The starting design is an antibody Fv set against a rhodanese-like domain protein from Anoxybacillus.

Target sequence: MELLLALVVSTIIYELYIRYVPVCGVSMISKTQLPNIKHAAVIDLREYNEATALPVPTAIPLPLSYIKRNYHQIPYKEVILITSDAITTNLGVRKLKRYGFQIKGVCCLEINPTIKTA

Starting design: VH: QVQLQESGPGLVKPSETLSVTCTVSGGSISSGNYYWGWIRQPPGKGLEWIGSIYDSEFIYYNPSLKSRVTISVDTSKNQFSLKLSSVTAADTAVYYCARLERIVDPEHPGQLHFSFDHWGQGTLVTVSS VL: DIQMTQSPSTLSASVGDSVTITCRASQSVHISLAWYQQKPGKAPKLLIYKASSLQSGVPSRFSGSGSGTEFTLTISSLQPDDFATYYCQQSMDQPFTFGQGTKLEIK

This is the structural model for those sequences.
């Protein structure tokens, strides 16, 4: 009983940590800086519907859920990640680092209903 | 049906700027999965991608030409243009504009698919004194 | 840059023959490969995209295959109109690069 409870609590803490705690040393990159980046793969981690709504046409479409089966297709060790929010950023950075990639930067493109400001 | 037509001077002097304009008809230059590119072919030789414009913020150039090339778009005229500075005889080529189609394929995640599905007729630009 | 190498550089064949043209990439491009046909004095014409998908309006005697680093274009039952130069082009990474071309000549 106590061992099972500790395992469940530890798993929950781990799952919260990987989602909500930012990864240190990760640079944020604006959309306009993407064409200036050399020798890195630009990976779009967003779901296809999000990518269609705010396109980055030159980014390799590889939603976060597909990384485990498809990371070997990425052509360079250095990557730039296109993400939709902080959770996707944190999860994406950790997952690609685990597979041996170097995160050169992140471009976070939120689809926000309040993007229109006076 | 989309049609592309190159226009520009056929002769350019060395060290000057080569300029070619592509006029798009039968469709909008601002279409969804369609983008616009320049390809050149020296006489009797193969094809070389010069660059593509994906939107006003996303313009990519072949690194071999990047210091000398500028691609721009004029949406009001439905045109996009190529300028290549400091030309030499090696820049003598047929210059093609082409429509670049991005194909999104959820069956093949982690892959990027583009093809040039419509081409202009090409315009020969000769660099000679 | 991803280098694309075609073989053979020149191929002679007769009407009715079947021919195969090979394209090799210096690193994997998965299936992000297109094939083009170019006749003298004309612009290239897209034949095949995504390695094996036939472009609309292209005769079914054209077929493509391959993935990764090795690709083939096969033209079955050659017609007089098929004698041209053929180029492969990868689109997995920029700069987009073309093979040097394969000239298909009438024997």
């Amino acid at each position: 009983m106590e061992l099972l409870l500790a395992l469940v609590v530890s798993t929950i803490i781990y799952e919260l940590y990987i989602r909500y705690v930012p990864v240190c040393g990760v640079s944020m990159i604006s959309k306009t800086q993407l064409p200036n980046i050399k020798h890195a793969a630009v990976i779009d981690l967003r779901e296809y519907n999000e990518a269609t709504a705010l396109p980055v046409p030159t980014a390799i479409p590889l939603p976060l859920s597909y990384i485990k089966r498809n990371y070997h297709q990425i052509p360079y060790k250095e990557v730039i990640l296109i993400t939709s929010d902080a959770i996707t950023t944190n999860l994406g950075v950790r997952k690609l680092k685990r597979y041996g990639f170097q995160i050169k930067g992140v471009c976070c493109l939120e689809i926000n209903p309040t993007i229109k400001t006076a | 049906q989309v049609q592309l037509q190159e226009s520009g001077p056929g002769l350019v002097k060395p060290s000057e700027t080569l300029s070619v304009t592509c006029t798009v008809s039968g469709g909008s230059i601002s279409s969804g999965n369609y983008y616009w590119g320049w390809i050149r072919q020296p006489p009797g030789k193969g094809l070389e991608w010069i660059g593509s414009i994906y939107d006003s913020e996303f313009i990519y150039y072949n690194p071999s030409l990047k210091s000398r090339v500028t691609i721009s778009v004029d949406t009001s005229k439905n045109q996009f243009s190529l300028k290549l500075s400091s030309v030499t005889a090696a820049d003598t080529a047929v210059y093609y504009c082409a429509r670049l189609e991005r194909i999104v394929d959820p069956e093949h995640p982690g892959q990027l698919h583009f093809s040039f599905d419509h081409w202009g007729q090409g315009t020969l630009v000769t660099v000679s004194s | 840059d991803i280098q694309m190498t075609q073989s053979p550089s020149t191929l002679s064949a007769s009407v009715g023959d079947s021919v195969t043209i090979t394209c090799r990439a210096s690193q994997s491009v998965h299936i992000s490969l297109a094939w083009y046909q170019q006749k003298p004095g004309k612009a290239p014409k897209l034949l095949i995209y995504k390695a094996s998908s036939l472009q609309s309006g292209v005769p079914s005697r054209f077929s493509g295959s391959g993935s990764g680093t090795e690709f083939t274009l096969t033209i079955s039952s050659l017609q007089p109109d098929d004698f041209a130069t053929y180029y492969c082009q990868q689109s997995m990474d920029q700069p987009f690069t073309f093979g040097q071309g394969t000239k298909l000549e009438i024997k």

Numbering runs sequentially along each chain rather than by an antibody scheme, and binder residues are marked heavy or light. The heavy loops gather around the target loop from Pro57 to Pro61, with CDR-H2 also reaching helical target residues from Lys31 to Pro35. The light chain meets target Ile60, Gln73 and Tyr76. All structures and binding outcomes here are computed, not measured.

Problem: Heavy Asp55 has no stable contact, and heavy Gln111 hydrogen-bonds to target Gln73. What does heavy p.Asp55Tyr/p.Gln111Tyr do?

Solution: Predicted binding is far weaker than at the start. Heavy Tyr55 finds no lasting partner, and heavy Tyr111 rests on target Pro75, perhaps a poor exchange for the hydrogen bond.

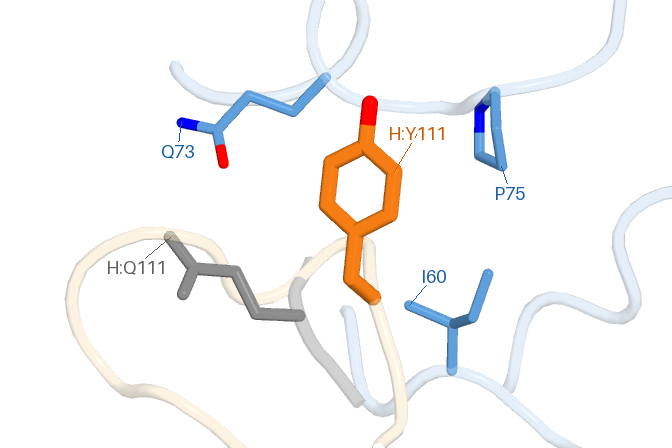
Heavy p.Gln111Tyr is shown with the old side chain gray, the new one orange, and target Ile60, Gln73 and Pro75 blue. Dashes in these pictures mark polar contacts in a single prediction; the description keeps to bonds found in a majority of the models.

Problem: Heavy Glu57 touches target Thr32, while heavy Arg102 hydrogen-bonds to the backbone of target Pro57 and Ala59. How does heavy p.Glu57Asp/p.Arg102Ser fare?

Solution: It is expected to hurt greatly. No reliable pose emerges, possibly because serine is too short to reach the backbone that arginine held.

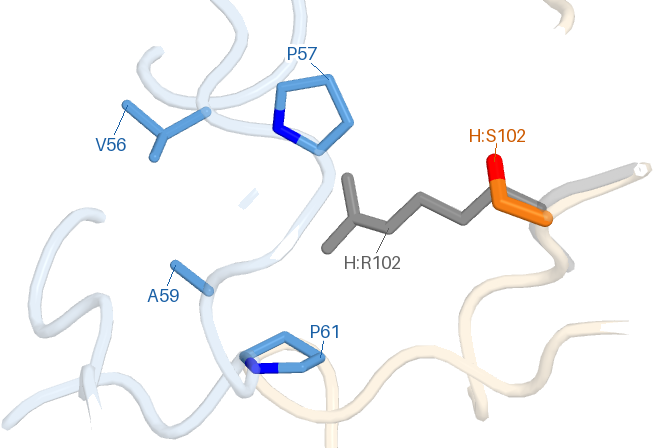
Heavy p.Arg102Ser is laid onto the earlier pose beside target Pro57 and Ala59.

Problem: Heavy Tyr60 lies against target Pro35 and Thr58, hydrogen-bonding to the latter, and heavy Pro106 touches target Tyr48. What follows from heavy p.Tyr60Met/p.Pro106Phe?

Solution: Predicted binding falls sharply. Methionine keeps the packing without the hydrogen bond, phenylalanine has no steady partner, and heavy Gly110 loses its backbone bond to target Pro61. These losses seem to outweigh polar contacts gained elsewhere.

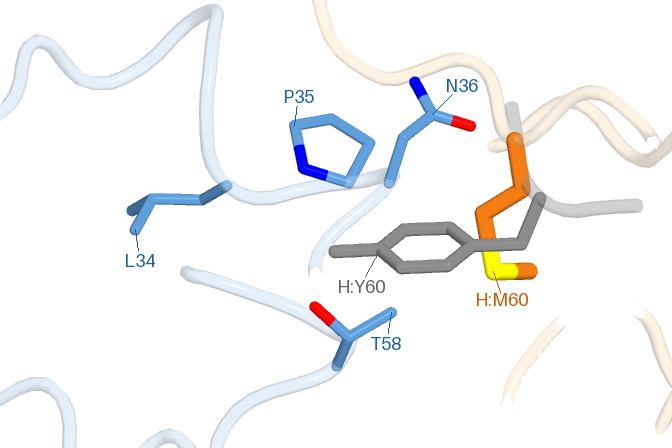
Heavy p.Tyr60Met appears with target Pro35 and Thr58.

Problem: Heavy Arg102 holds the target backbone, and light Asp93 hydrogen-bonds to target Tyr76. What about heavy p.Arg102Phe/light p.Asp93Tyr?

Solution: Predicted binding is about level, so the starting design stays. The pose shifts, with heavy Phe102 against target Ala51, Thr52 and Pro55, and light Tyr93 lacking stable contact. The new packing may offset the lost hydrogen bonds.

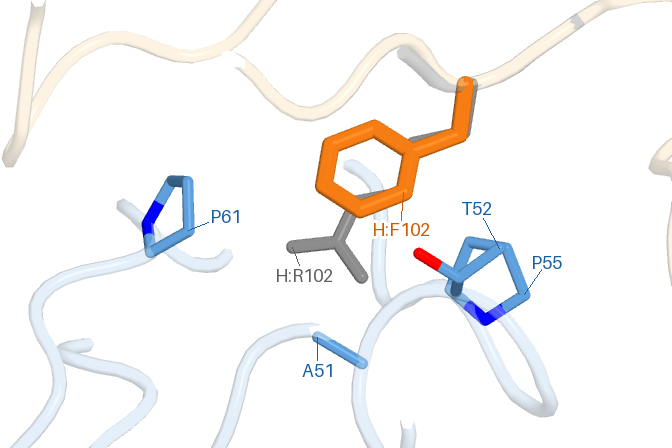
Heavy p.Arg102Phe is shown near target Ala51, Thr52 and Pro55, with the old binder laid onto the new pose.

Problem: Heavy Gln111 hydrogen-bonds to target Gln73, and light His30 to that residue's backbone. What does heavy p.Gln111His/light p.His30Tyr change?

Solution: This step is expected to hurt. Heavy His111 keeps a hydrogen bond to target Gln73, but light Tyr30 only grazes it, so the lost backbone bond is a plausible cause.

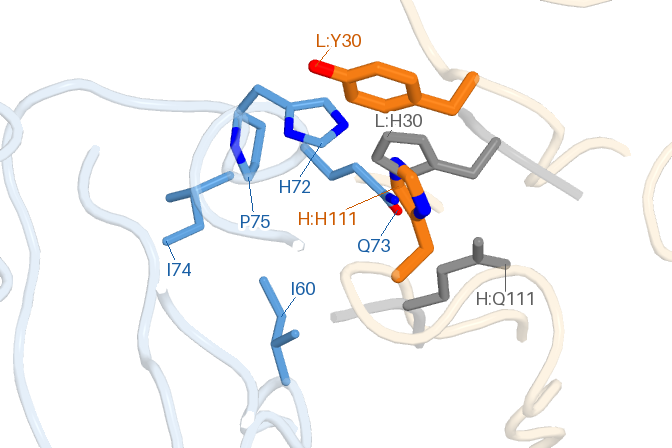
Heavy p.Gln111His/light p.His30Tyr is drawn around target Gln73.

Problem: Heavy Tyr60 touches target Pro35 and bonds to target Thr58, which light Gln94 just brushes. How does heavy p.Tyr60His/light p.Gln94Tyr do?

Solution: Predicted binding is much weaker, with no dependable pose. Histidine may fall short of target Thr58, or the new tyrosine may crowd it.

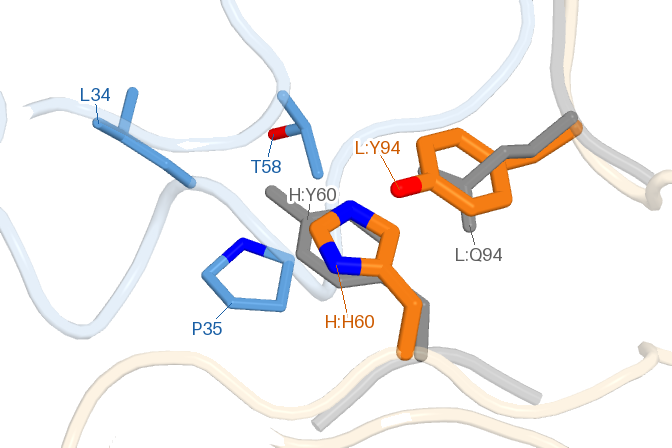
Heavy p.Tyr60His/light p.Gln94Tyr appears with target Leu34, Pro35 and Thr58.

Problem: Heavy Glu57 sits on target Thr32, and heavy Arg102 bonds to target Pro57 and Ala59. What comes of heavy p.Glu57His/p.Arg102Val?

Solution: A large loss is predicted, and the binder cannot be placed with confidence. Valine offers neither arginine's hydrogen bonds nor phenylalanine's broad surface, which may explain it.

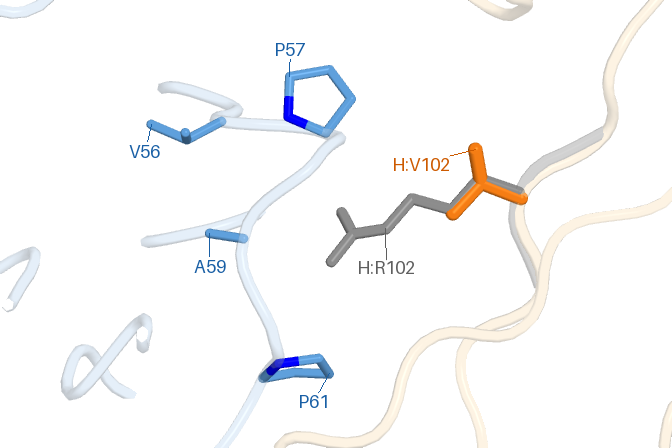
Heavy p.Arg102Val is laid onto the earlier pose near target Pro57 and Ala59.

Problem: Heavy Phe58 covers target Lys31, Leu34, Pro35, Val56 and Pro57, while light Asp93 bonds to target Tyr76. What does heavy p.Phe58Val/light p.Asp93Met do?

Solution: It is expected to help and becomes the best design so far. Valine touches only target Lys31, and methionine lies against target Pro75 and Tyr76. Heavy Asp55 gains a salt bridge to target Lys31, heavy Pro109 a backbone hydrogen bond to target Gln73, and heavy Phe114 contact with target Pro57. The benefit may come from this wider resettling.

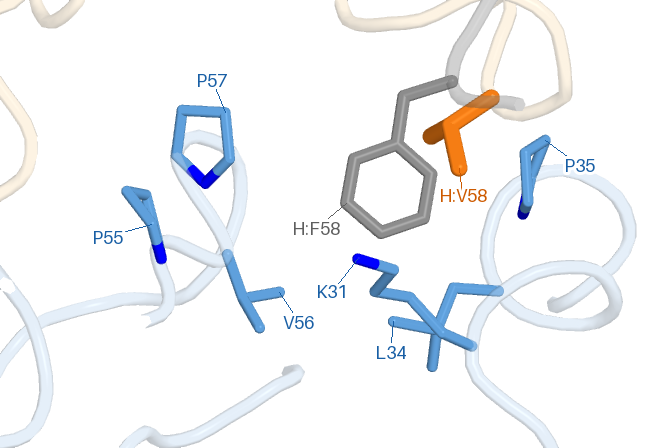
Heavy p.Phe58Val is shown with target Lys31, Leu34, Pro35, Val56 and Pro57.

Problem: Heavy Tyr35 touches target Pro57, and heavy Val58 touches target Lys31. How does heavy p.Tyr35Leu/p.Val58Phe compare?

Solution: Predicted binding hardly moves, and the pair is not kept. Leucine still meets target Pro57, and phenylalanine regains most of its old contacts. The salt bridge to target Lys31 passes from heavy Asp55 to heavy Glu57, and gains and losses appear to cancel.

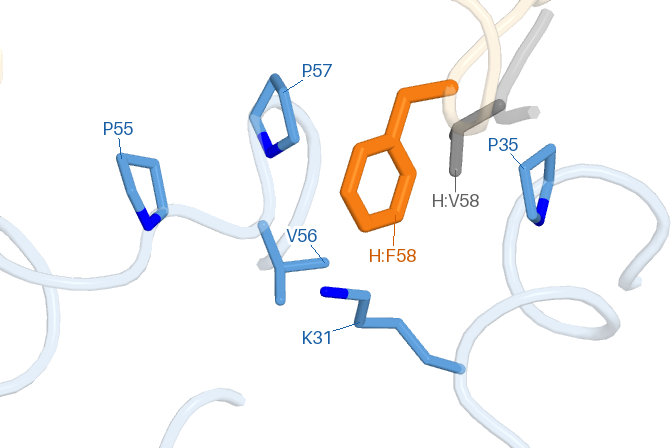
Heavy p.Val58Phe is drawn with target Lys31, Pro35, Val56 and Pro57.

Problem: Heavy Tyr35 and Tyr54 both rest on target Pro57, the latter also on target Thr58. What about heavy p.Tyr35His/p.Tyr54Phe?

Solution: Predicted binding is weaker. Both new rings keep those contacts, so the cost may be indirect: heavy Glu57 and Val58 leave the target helix, and heavy Gln111 loses its bond to target Gln73.

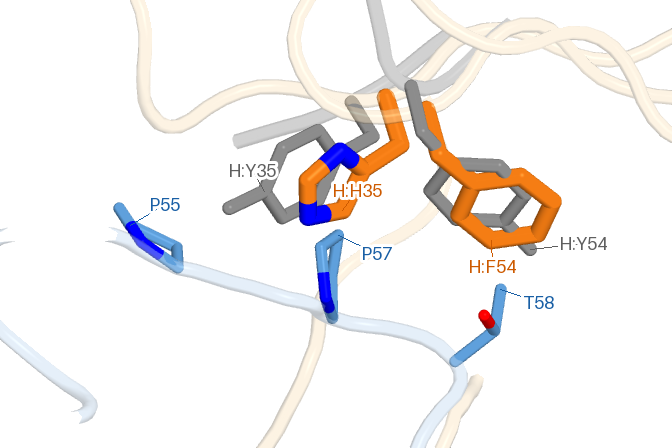
Heavy p.Tyr35His/p.Tyr54Phe appears beside target Pro57 and Thr58.

Problem: Light Met92 touches target Ile60, and light Met93 touches target Pro75 and Tyr76. What does light p.Met92Leu/p.Met93Leu bring?

Solution: No real change is predicted, so both methionines stay. Light Leu92 only skims target Pro75, while light Leu93 preserves the packing, apparently one nonpolar side chain standing in for another.

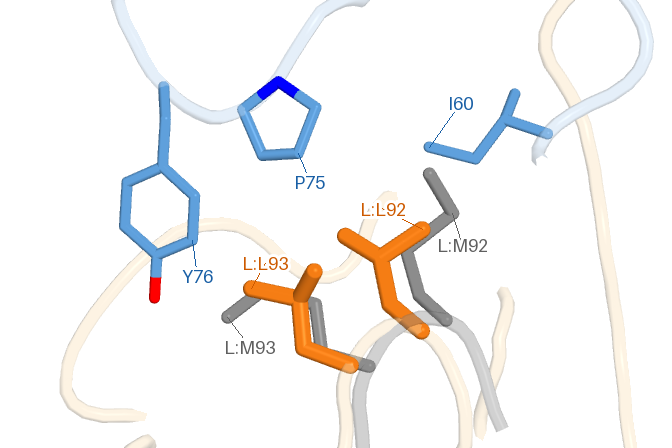
Light p.Met92Leu/p.Met93Leu is shown with target Ile60, Pro75 and Tyr76.

Problem: Heavy Val104 leans on target Tyr48, and heavy Phe114 on target Pro57. How does heavy p.Val104Ile/p.Phe114Tyr fare?

Solution: It is expected to hurt badly. Both contacts persist, and tyrosine bonds to the backbone of target Pro57, but heavy Arg102 loses its own bond there and the heavy Asp55 salt bridge breaks. The added hydroxyl may compete with arginine.

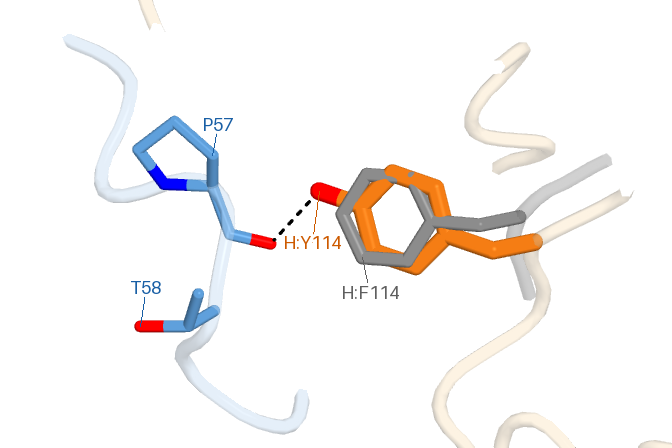
Heavy p.Phe114Tyr is drawn next to target Pro57 and Thr58.

Problem: Heavy Asp55 pairs with target Lys31, while heavy Pro109 touches target Tyr66 and bonds through its backbone to target Gln73. What follows from heavy p.Asp55Thr/p.Pro109Phe?

Solution: Predicted binding is far weaker, and the pose is uncertain. Threonine lacks the charge for a salt bridge, and replacing proline may unsettle CDR-H3; either could be responsible.

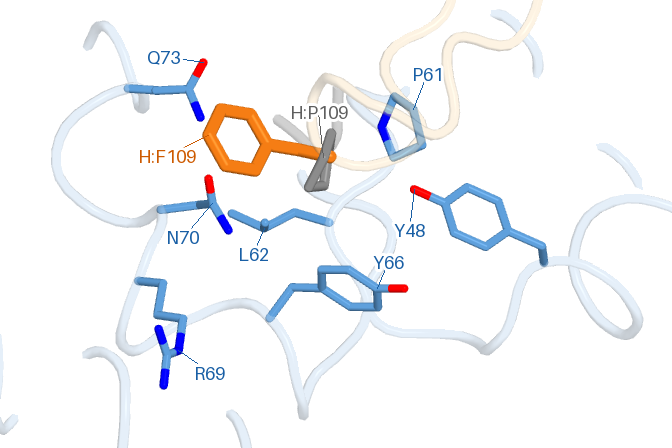
Heavy p.Pro109Phe is laid onto the earlier pose near target Tyr66 and Gln73.

Problem: Heavy Pro109 meets target Tyr66 and Gln73, and heavy Gly110 bonds backbone to backbone with target Pro61. What does heavy p.Pro109His/p.Gly110Thr do?

Solution: Predicted binding drops steeply, leaving no trustworthy pose. Proline and glycine probably support a loop shape that other residues adopt less easily.

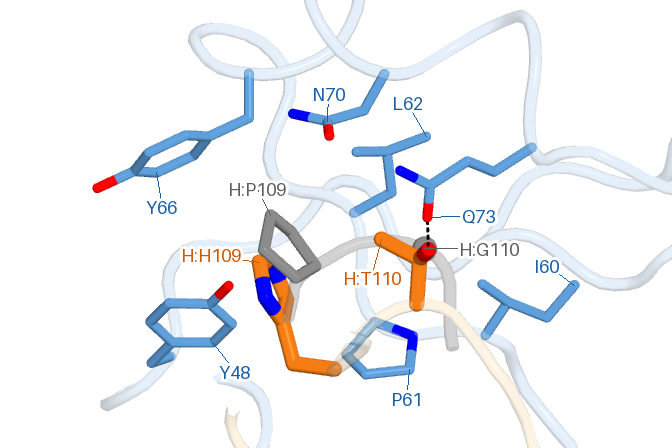
Heavy p.Pro109His/p.Gly110Thr appears with target Pro61, Tyr66 and Gln73.

Problem: Light Met92 rests on target Ile60, and light Met93 on target Pro75 and Tyr76. What about light p.Met92Leu/p.Met93Asp?

Solution: Predicted binding is stronger, and both substitutions are carried forward. Leucine lies against target Pro75, while light Asp93 and Gln27 hydrogen-bond to target Tyr76. Only light position 93 differs from the earlier double-leucine step, suggesting that a polar partner suits this tyrosine better here.

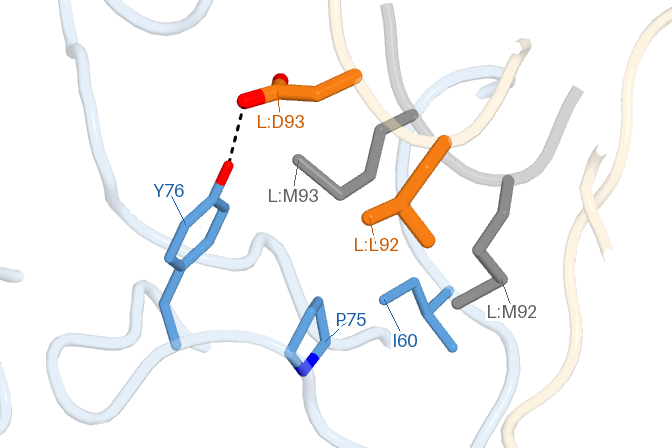
Light p.Met92Leu/p.Met93Asp is drawn with target Ile60, Pro75 and Tyr76.

Problem: Heavy Tyr60 engages target Pro35 and Thr58, and heavy Pro106 touches target Tyr48. How does heavy p.Tyr60Val/p.Pro106Ile compare?

Solution: It is expected to hurt severely. Isoleucine keeps the contact with target Tyr48, but valine makes no lasting one, so losing tyrosine's reach and hydroxyl is the likelier cause.

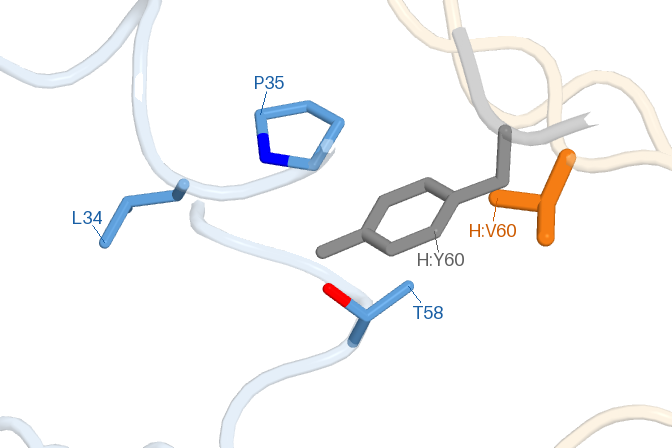
Heavy p.Tyr60Val is shown near target Leu34, Pro35 and Thr58.

Problem: Heavy Glu57 touches target Thr32, and heavy Val58 touches target Lys31. What comes of heavy p.Glu57Asp/p.Val58Leu?

Solution: The pair is expected to help and is kept. Aspartate meets target Lys31 and Thr32, and leucine spreads over target Lys31, Leu34, Pro35 and Val56. Fuller packing plausibly outweighs the lost bond from heavy Arg102 to target Ala59, though neither substitution is tested alone.

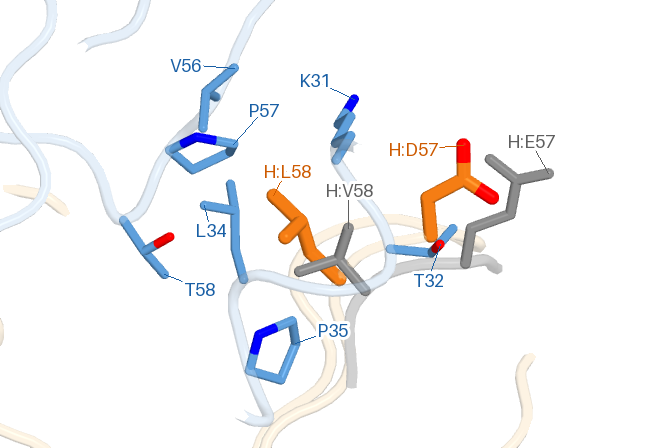
Heavy p.Glu57Asp/p.Val58Leu appears with target Lys31, Thr32, Leu34, Pro35 and Val56.

That step gives the best design overall, with predicted binding far stronger than at the start and a confidently modelled interface. Its net substitutions are heavy p.Glu57Asp/p.Phe58Leu and light p.Met92Leu.

Final design: VH: QVQLQESGPGLVKPSETLSVTCTVSGGSISSGNYYWGWIRQPPGKGLEWIGSIYDSDLIYYNPSLKSRVTISVDTSKNQFSLKLSSVTAADTAVYYCARLERIVDPEHPGQLHFSFDHWGQGTLVTVSS VL: DIQMTQSPSTLSASVGDSVTITCRASQSVHISLAWYQQKPGKAPKLLIYKASSLQSGVPSRFSGSGSGTEFTLTISSLQPDDFATYYCQQSLDQPFTFGQGTKLEIK

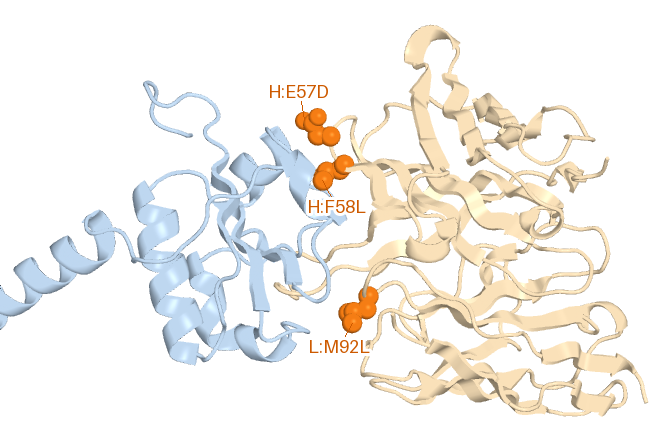
The final complex shows the target pale blue, the binder pale orange, and side chains that differ from the start as orange spheres.

Because substitutions come in pairs, the preferences of single positions are inferences. At the target loop from Pro57 to Pro61, the predictions favor hydrogen bonds from heavy Tyr60, Arg102 and the Gly110 backbone, with heavy Pro109 retained and heavy Tyr35 and Tyr54 packing nearby. At the helix around target Lys31, they favor acidic heavy Asp55 and Asp57 beside a medium-sized nonpolar residue, heavy Leu58. From target Gln73 to Tyr76, they favor polar heavy Gln111, light His30 and light Asp93, with light Leu92 against target Pro75.

The predictions argue against replacing heavy Tyr60 or the heavy Pro109 and Gly110 pair, and against small side chains at heavy 102, where phenylalanine is tolerated in a shifted pose. Added aromatic bulk earns no predicted gain in any pair tried, and a new hydrogen bond may be a poor trade when it displaces an existing one.